# Substitutions in a minibinder against a Nonlabens ulvanivorans protein

The target is a secretion system C-terminal sorting domain-containing protein from Nonlabens ulvanivorans.

Target sequence: MFLYAQILVVEYTYNDPECCPSNQHPTTTRVNVTGTSLQILIPATAYCLSYRVGTICPDFREPIWTAKVCQTCRGIGIVPKNENIGNTKISPNPSNGVTTFTFESSDIKLHKIIIYNLNGIEVEIIDIPDYKESIYKKTWDGKDILKKGVYFVSFQTSKGKKVEKLIIK

Starting binder sequence: NPDDPYRLTFHLAPTSEGDEAPIEEAEDGSALLRFRILLNEDDEAIVEDLLRFPDGEVIRVRVHRRRIR

All structures and binding effects here are computed, not measured, and may be mistaken.

## 1. F10→W

F10→W is predicted to be strongly deleterious relative to the starting design, the initial reference. In binder strand 1, F10 packs against target V10, L38, I40 and Y51 and forms a backbone hydrogen bond with L38. The mutant cannot be docked reliably, suggesting that the larger indole overfills this hydrophobic site.

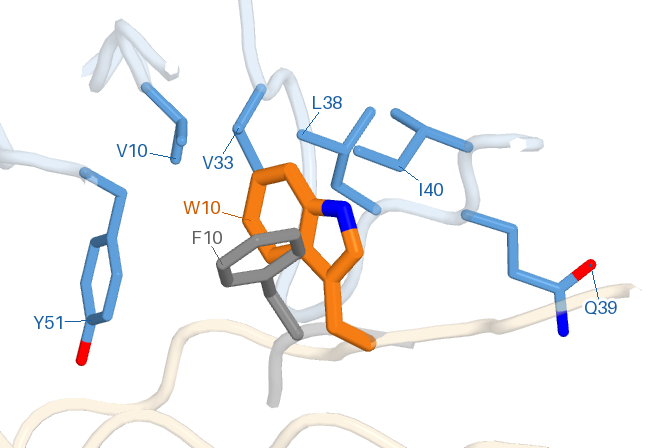
F10→W on the reference pose, with the old side chain gray, the new one orange and target residues, including V10, L38, I40 and Y51, blue. Dashes in these pictures mark polar contacts in a single prediction; some don't hold up in repeat predictions, and the text doesn't count them.

## 2. T9→H + D49→I

The pair is predicted to weaken binding greatly, and its placement is uncertain. In the reference, T9 hydrogen-bonds to target Q39, and D49 in strand 4 to target Y51. Histidine changes the geometry of the former contact and isoleucine cannot make the latter, so either could be responsible.

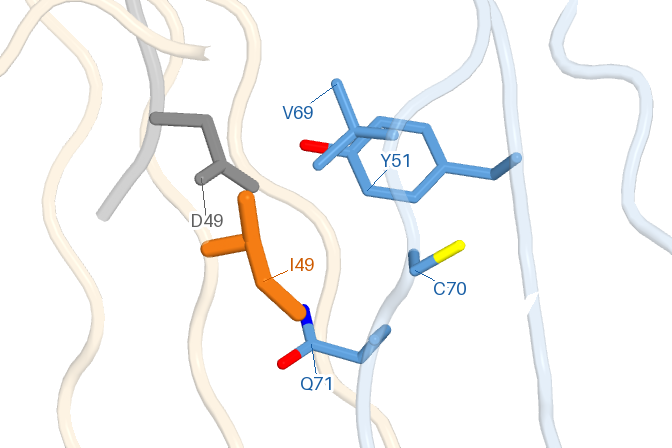
D49→I on the reference pose, beside target Y51, V69 and Q71.

## 3. P5→Y + E57→F + V63→I

This mutant is more likely to bind, by the model, and becomes the reference. Where P5 only grazed the target, Y5 lies against target L41, I42 and P43. In strand 5, F57 reaches target Y4, while I63 keeps target Y51 but loses Q71. The binder shifts, and its D4 gains a backbone hydrogen bond with target A44. Added nonpolar contact may explain the gain, though no substitution is isolated.

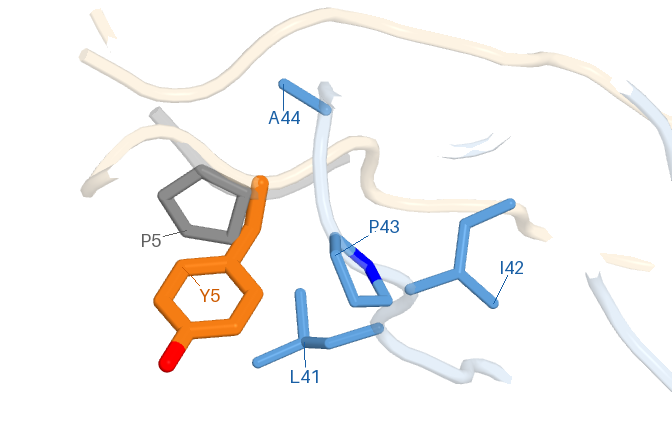
P5→Y in the new pose, with target L41, I42, P43 and A44.

## 4. Y6→I + R7→D + L12→H

The predicted effect is severely deleterious, with no dependable binding mode. All three lie in strand 1: Y6 contacted target I42 and A44, R7 target L41, and L12 target L8, V33 and V53. Shorter side chains at 6 and 7 and a polar one at 12 could each erode this packing.

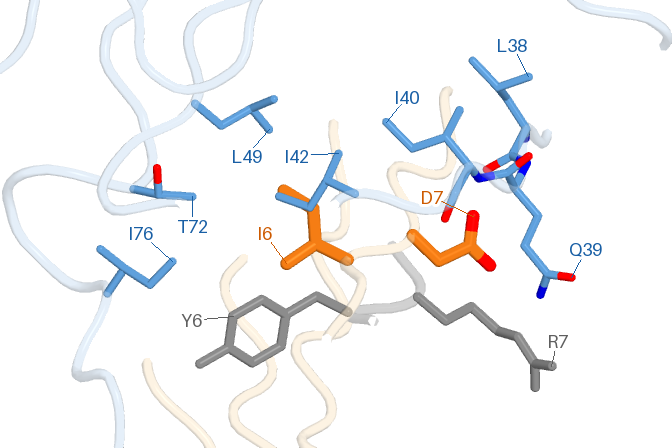
Y6→I + R7→D on the reference pose, near target Q39, I40 and I42.

## 5. F57→I

F57→I is predicted to be neutral, and the reference stands. The ring's contact with target Y4 gives way to a glancing touch on target L3, so that aromatic contact appears dispensable.

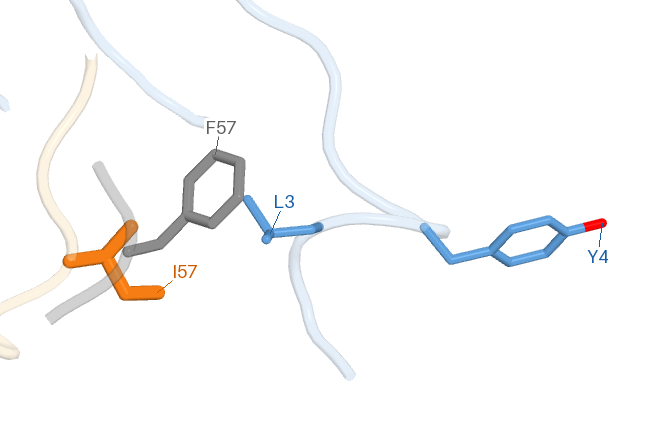
F57→I with target L3 and Y4.

## 6. R36→Q + N40→H + R52→K

Predicted binding is essentially unchanged, and the substitutions are not kept. Positions 36 and 40 in strand 3 have little or no target contact before or after, and K52, like R52, only brushes target T66 and A67. Such marginal involvement probably explains the tolerance.

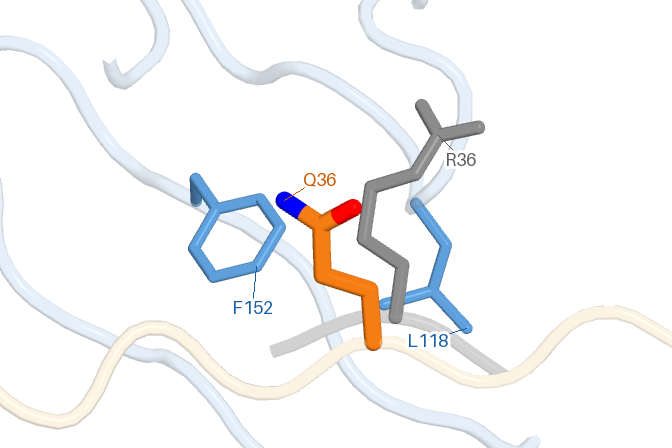
R36→Q in the new pose, with target L118 and F152.

## 7. D43→L + D49→E

The model finds this mutant far less likely to bind and cannot place it with confidence. Loop residue D43 had no persistent contact, whereas D49 hydrogen-bonded to target Y51. Glutamate keeps the charge but may be too long for that bond, although L43 could also contribute.

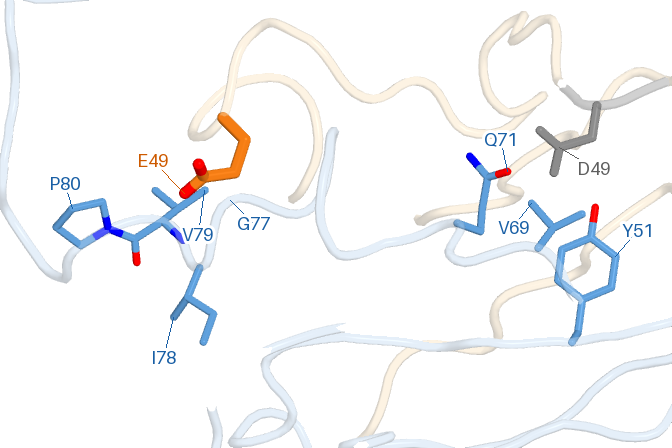
D49→E on the reference pose, near target Y51, V69 and Q71.

## 8. F35→R

F35→R is predicted to be beneficial and is carried forward. In the reference, this strand 3 phenylalanine has no lasting target contact. Arginine hydrogen-bonds to target N119 and the backbone of target C70, and binder R65 bonds to target Q71 as the pose adjusts. A long hydrogen-bond donor appears to suit these polar groups.

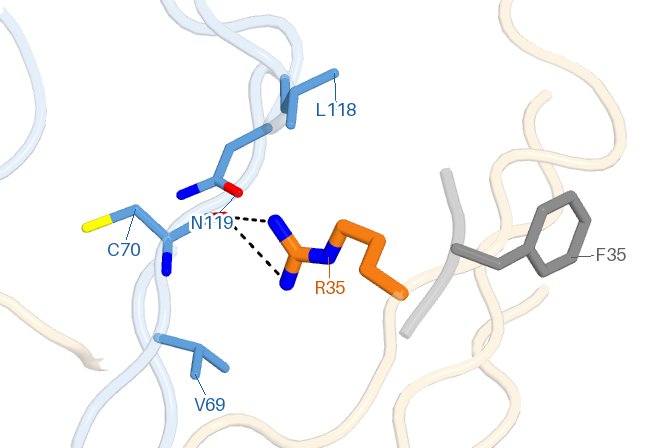
F35→R in the new pose, with target V69, C70, L118 and N119.

## 9. F10→Y + L33→I + E41→G

Binding is predicted to weaken sharply, and no reliable complex emerges. L33 and E41 in strand 3 had little or no target contact. Tyrosine adds a hydroxyl at the hydrophobic site that also disfavored tryptophan, making it a plausible cause, though glycine could destabilize the binder's strand.

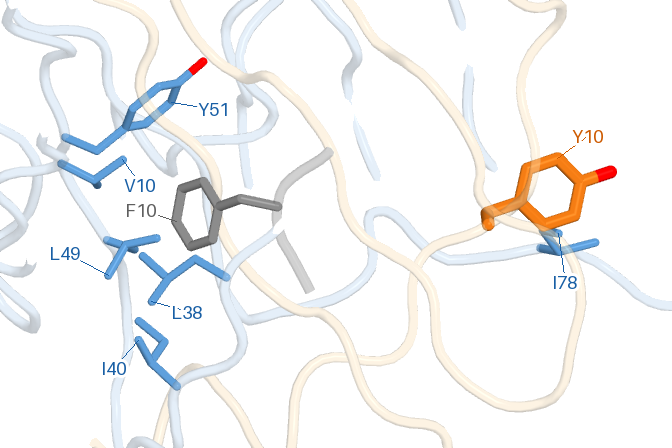
F10→Y on the reference pose, among target V10, L38, I40 and Y51.

## 10. D49→L + P54→V

Together these are predicted to be highly deleterious. L49 still touches target Y51 but cannot hydrogen-bond to it, and V54 gives up most of the loop proline's contact with target I64. The binder moves, losing packing of F10 on target L38 and L12 on target V53. Either substitution might trigger this displacement.

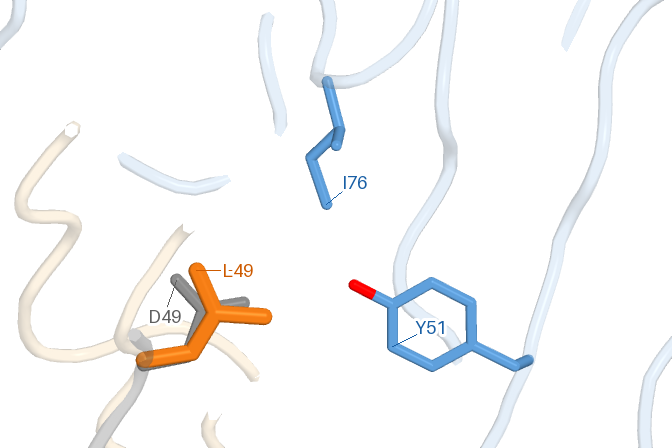
D49→L in the new pose, with target Y51 and I76.

## 11. R35→Y + F57→W + R65→V

By the model, this mutant is less likely to bind. Y35 loses the hydrogen bonds to target C70 and N119, and V65 in strand 5 those to target Q71 and T72. In the shifted pose W57 reaches target Y4, which apparently does not offset the lost polar contacts.

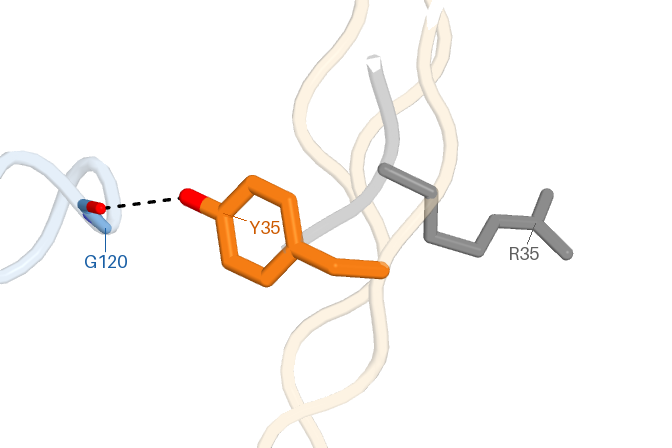
R35→Y in the new pose, with target G120.

## 12. I59→V

I59→V is predicted to weaken binding substantially. Isoleucine in strand 5 rests on target L8, whereas valine only skims target Y51. The pose changes, breaking hydrogen bonds from binder R35 to target C70 and binder R65 to target Q71. One methyl group thus seems to help seat the binder.

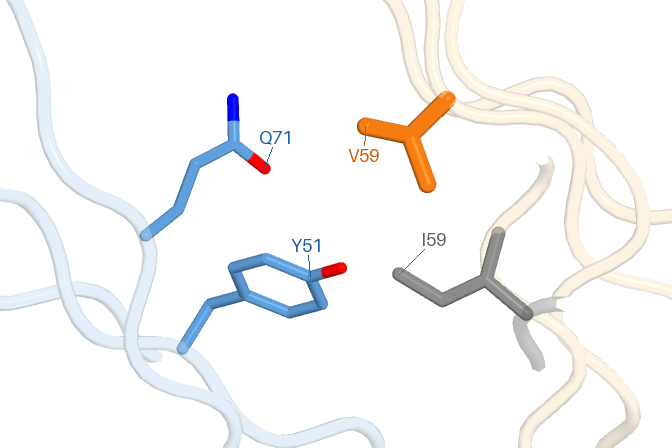
I59→V in the new pose, with target Y51 and Q71.

## 13. R35→E + L51→Q

A large deleterious effect is predicted. E35 reverses the charge and loses the bonds to target C70 and N119. Binder L51 in strand 4 packed against target Y51, T66 and V69, but polar glutamine holds none of them. The binder shifts, and both losses may contribute.

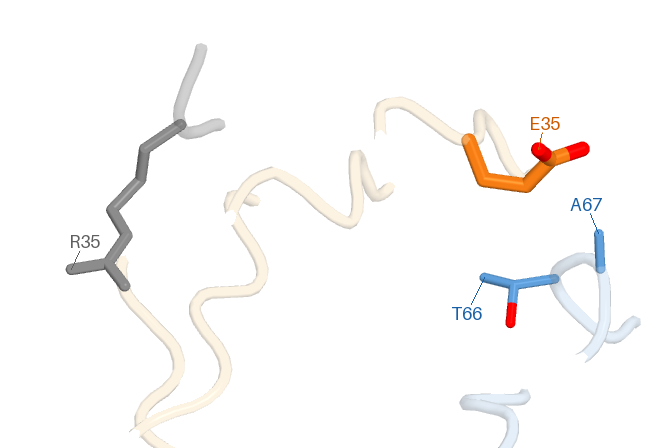
R35→E in the new pose, with target T66 and A67.

## 14. D55→N + F57→R

These substitutions are predicted to strengthen binding, giving a new reference. F57 had by now lost steady contact, whereas R57 lies against target F2. Loop residue 55 loses a faint touch on F2, and binder R65 its bond to target Q71. Arginine's contact with the aromatic ring or the binder's reduced negative charge may help, but the two substitutions are not separated.

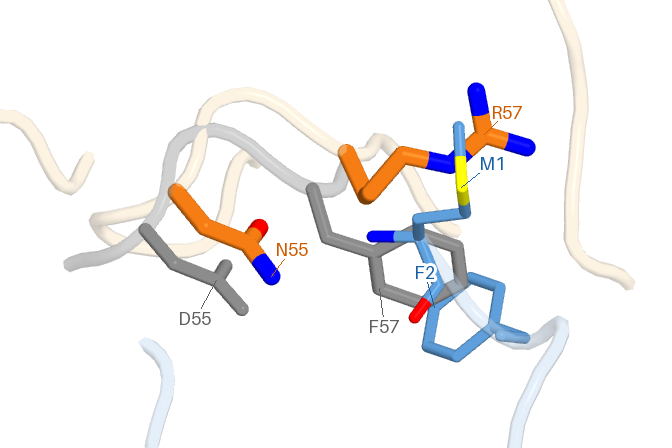
D55→N + F57→R with target M1 and F2.

## 15. P54→F

With P54→F the binder is much less likely to bind, by the model, and its position is unresolved. Proline sat against target I64. Phenylalanine may be too bulky there, or the loop may need proline's rigidity.

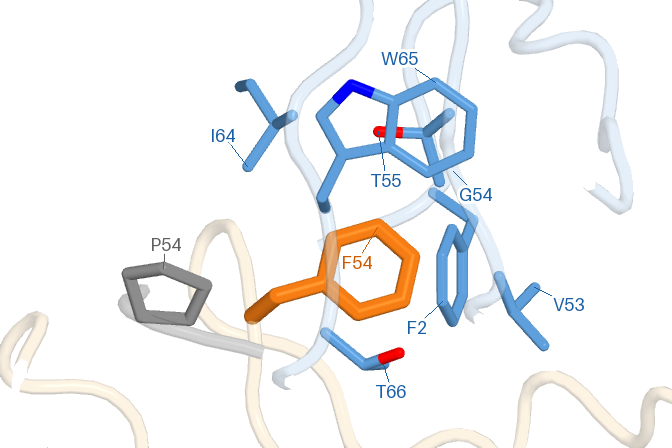
P54→F on the reference pose, near target F2, I64 and W65.

## 16. Y5→F

The prediction for Y5→F is neutral, so tyrosine stays. Phenylalanine keeps the contacts with target L41 and P43 and adds I42, suggesting that the hydroxyl contributes little.

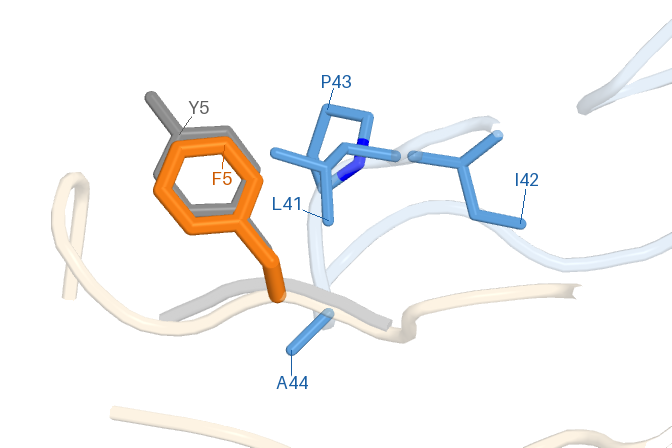
Y5→F with target L41, I42, P43 and A44.

## 17. H11→Y + R35→L + L51→I

This combination is predicted to be markedly deleterious. Y11 in strand 1 gains packing on target S37, and I51 retains target Y51, T66 and V69. R35, now only grazing target V69, C70 and Q71, becomes a leucine grazing target L118. The pose shifts, separating binder P14 from target F2 and binder S30 from target T66, but the contacts do not identify the cause.

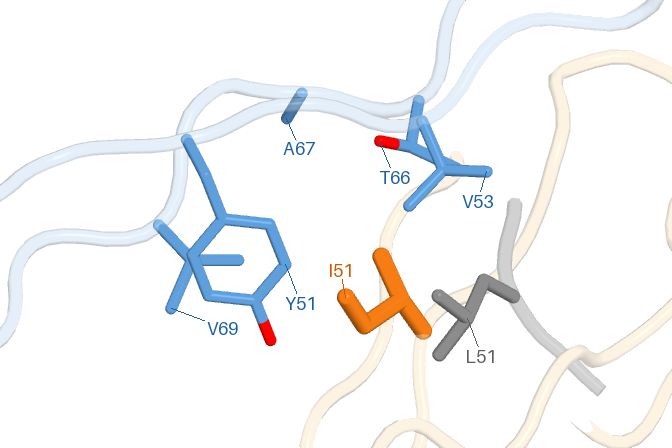
L51→I with target Y51, V53, T66 and V69.

## 18. Y6→H + F10→R

Predicted binding weakens drastically. Neither new residue holds the target, so both positions lose their packing and their backbone hydrogen bonds to target I42 and L38. The binder settles differently, its R62 pairing with target T36. A charge at the hydrophobic F10 site is a likely cause, though H6 may share responsibility.

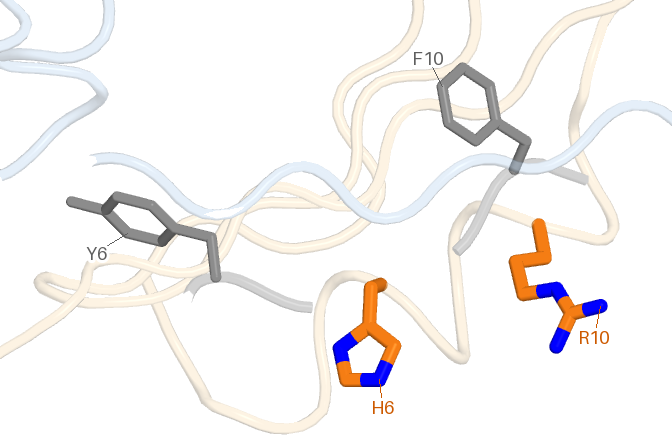
Y6→H + F10→R in the new pose, with no target residue close enough to draw.

## Final design and target preferences

The best design is mutant 14, which carries P5→Y + F35→R + D55→N + E57→R + V63→I relative to the start. It is predicted to bind far better than the starting design, with a confidently modelled interface.

Final binder sequence: NPDDYYRLTFHLAPTSEGDEAPIEEAEDGSALLRRRILLNEDDEAIVEDLLRFPNGRVIRVRIHRRRIR

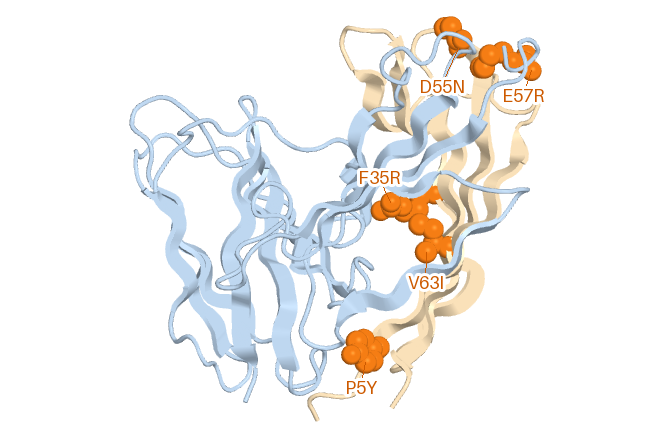
The final complex, with the target pale blue, the binder pale orange and substituted side chains as orange spheres.

The predictions favor a binder whose first strand pairs through its backbone with target T36, L38, I40, I42 and A44, supported by hydrophobic packing. The clearest preferences, from single substitutions, are phenylalanine at binder position 10, proline at 54 against target I64 and isoleucine at 59 against target L8. Binder Y6, L12 and L51 add packing, and D49 hydrogen-bonds to target Y51, but these were changed only in combination. Binder F53, never varied, covers a broad patch including target V53, I64 and W65.

At the margins, either tyrosine or phenylalanine suits position 5. Arginine is favored over phenylalanine at 35, although its hydrogen bonds do not persist in the final model, and arginine at 57 is favored together with N55. The predictions argue against enlarging or charging residue 10, shortening residue 59, replacing P54 and, less certainly, altering D49 or making residues 12 and 51 polar.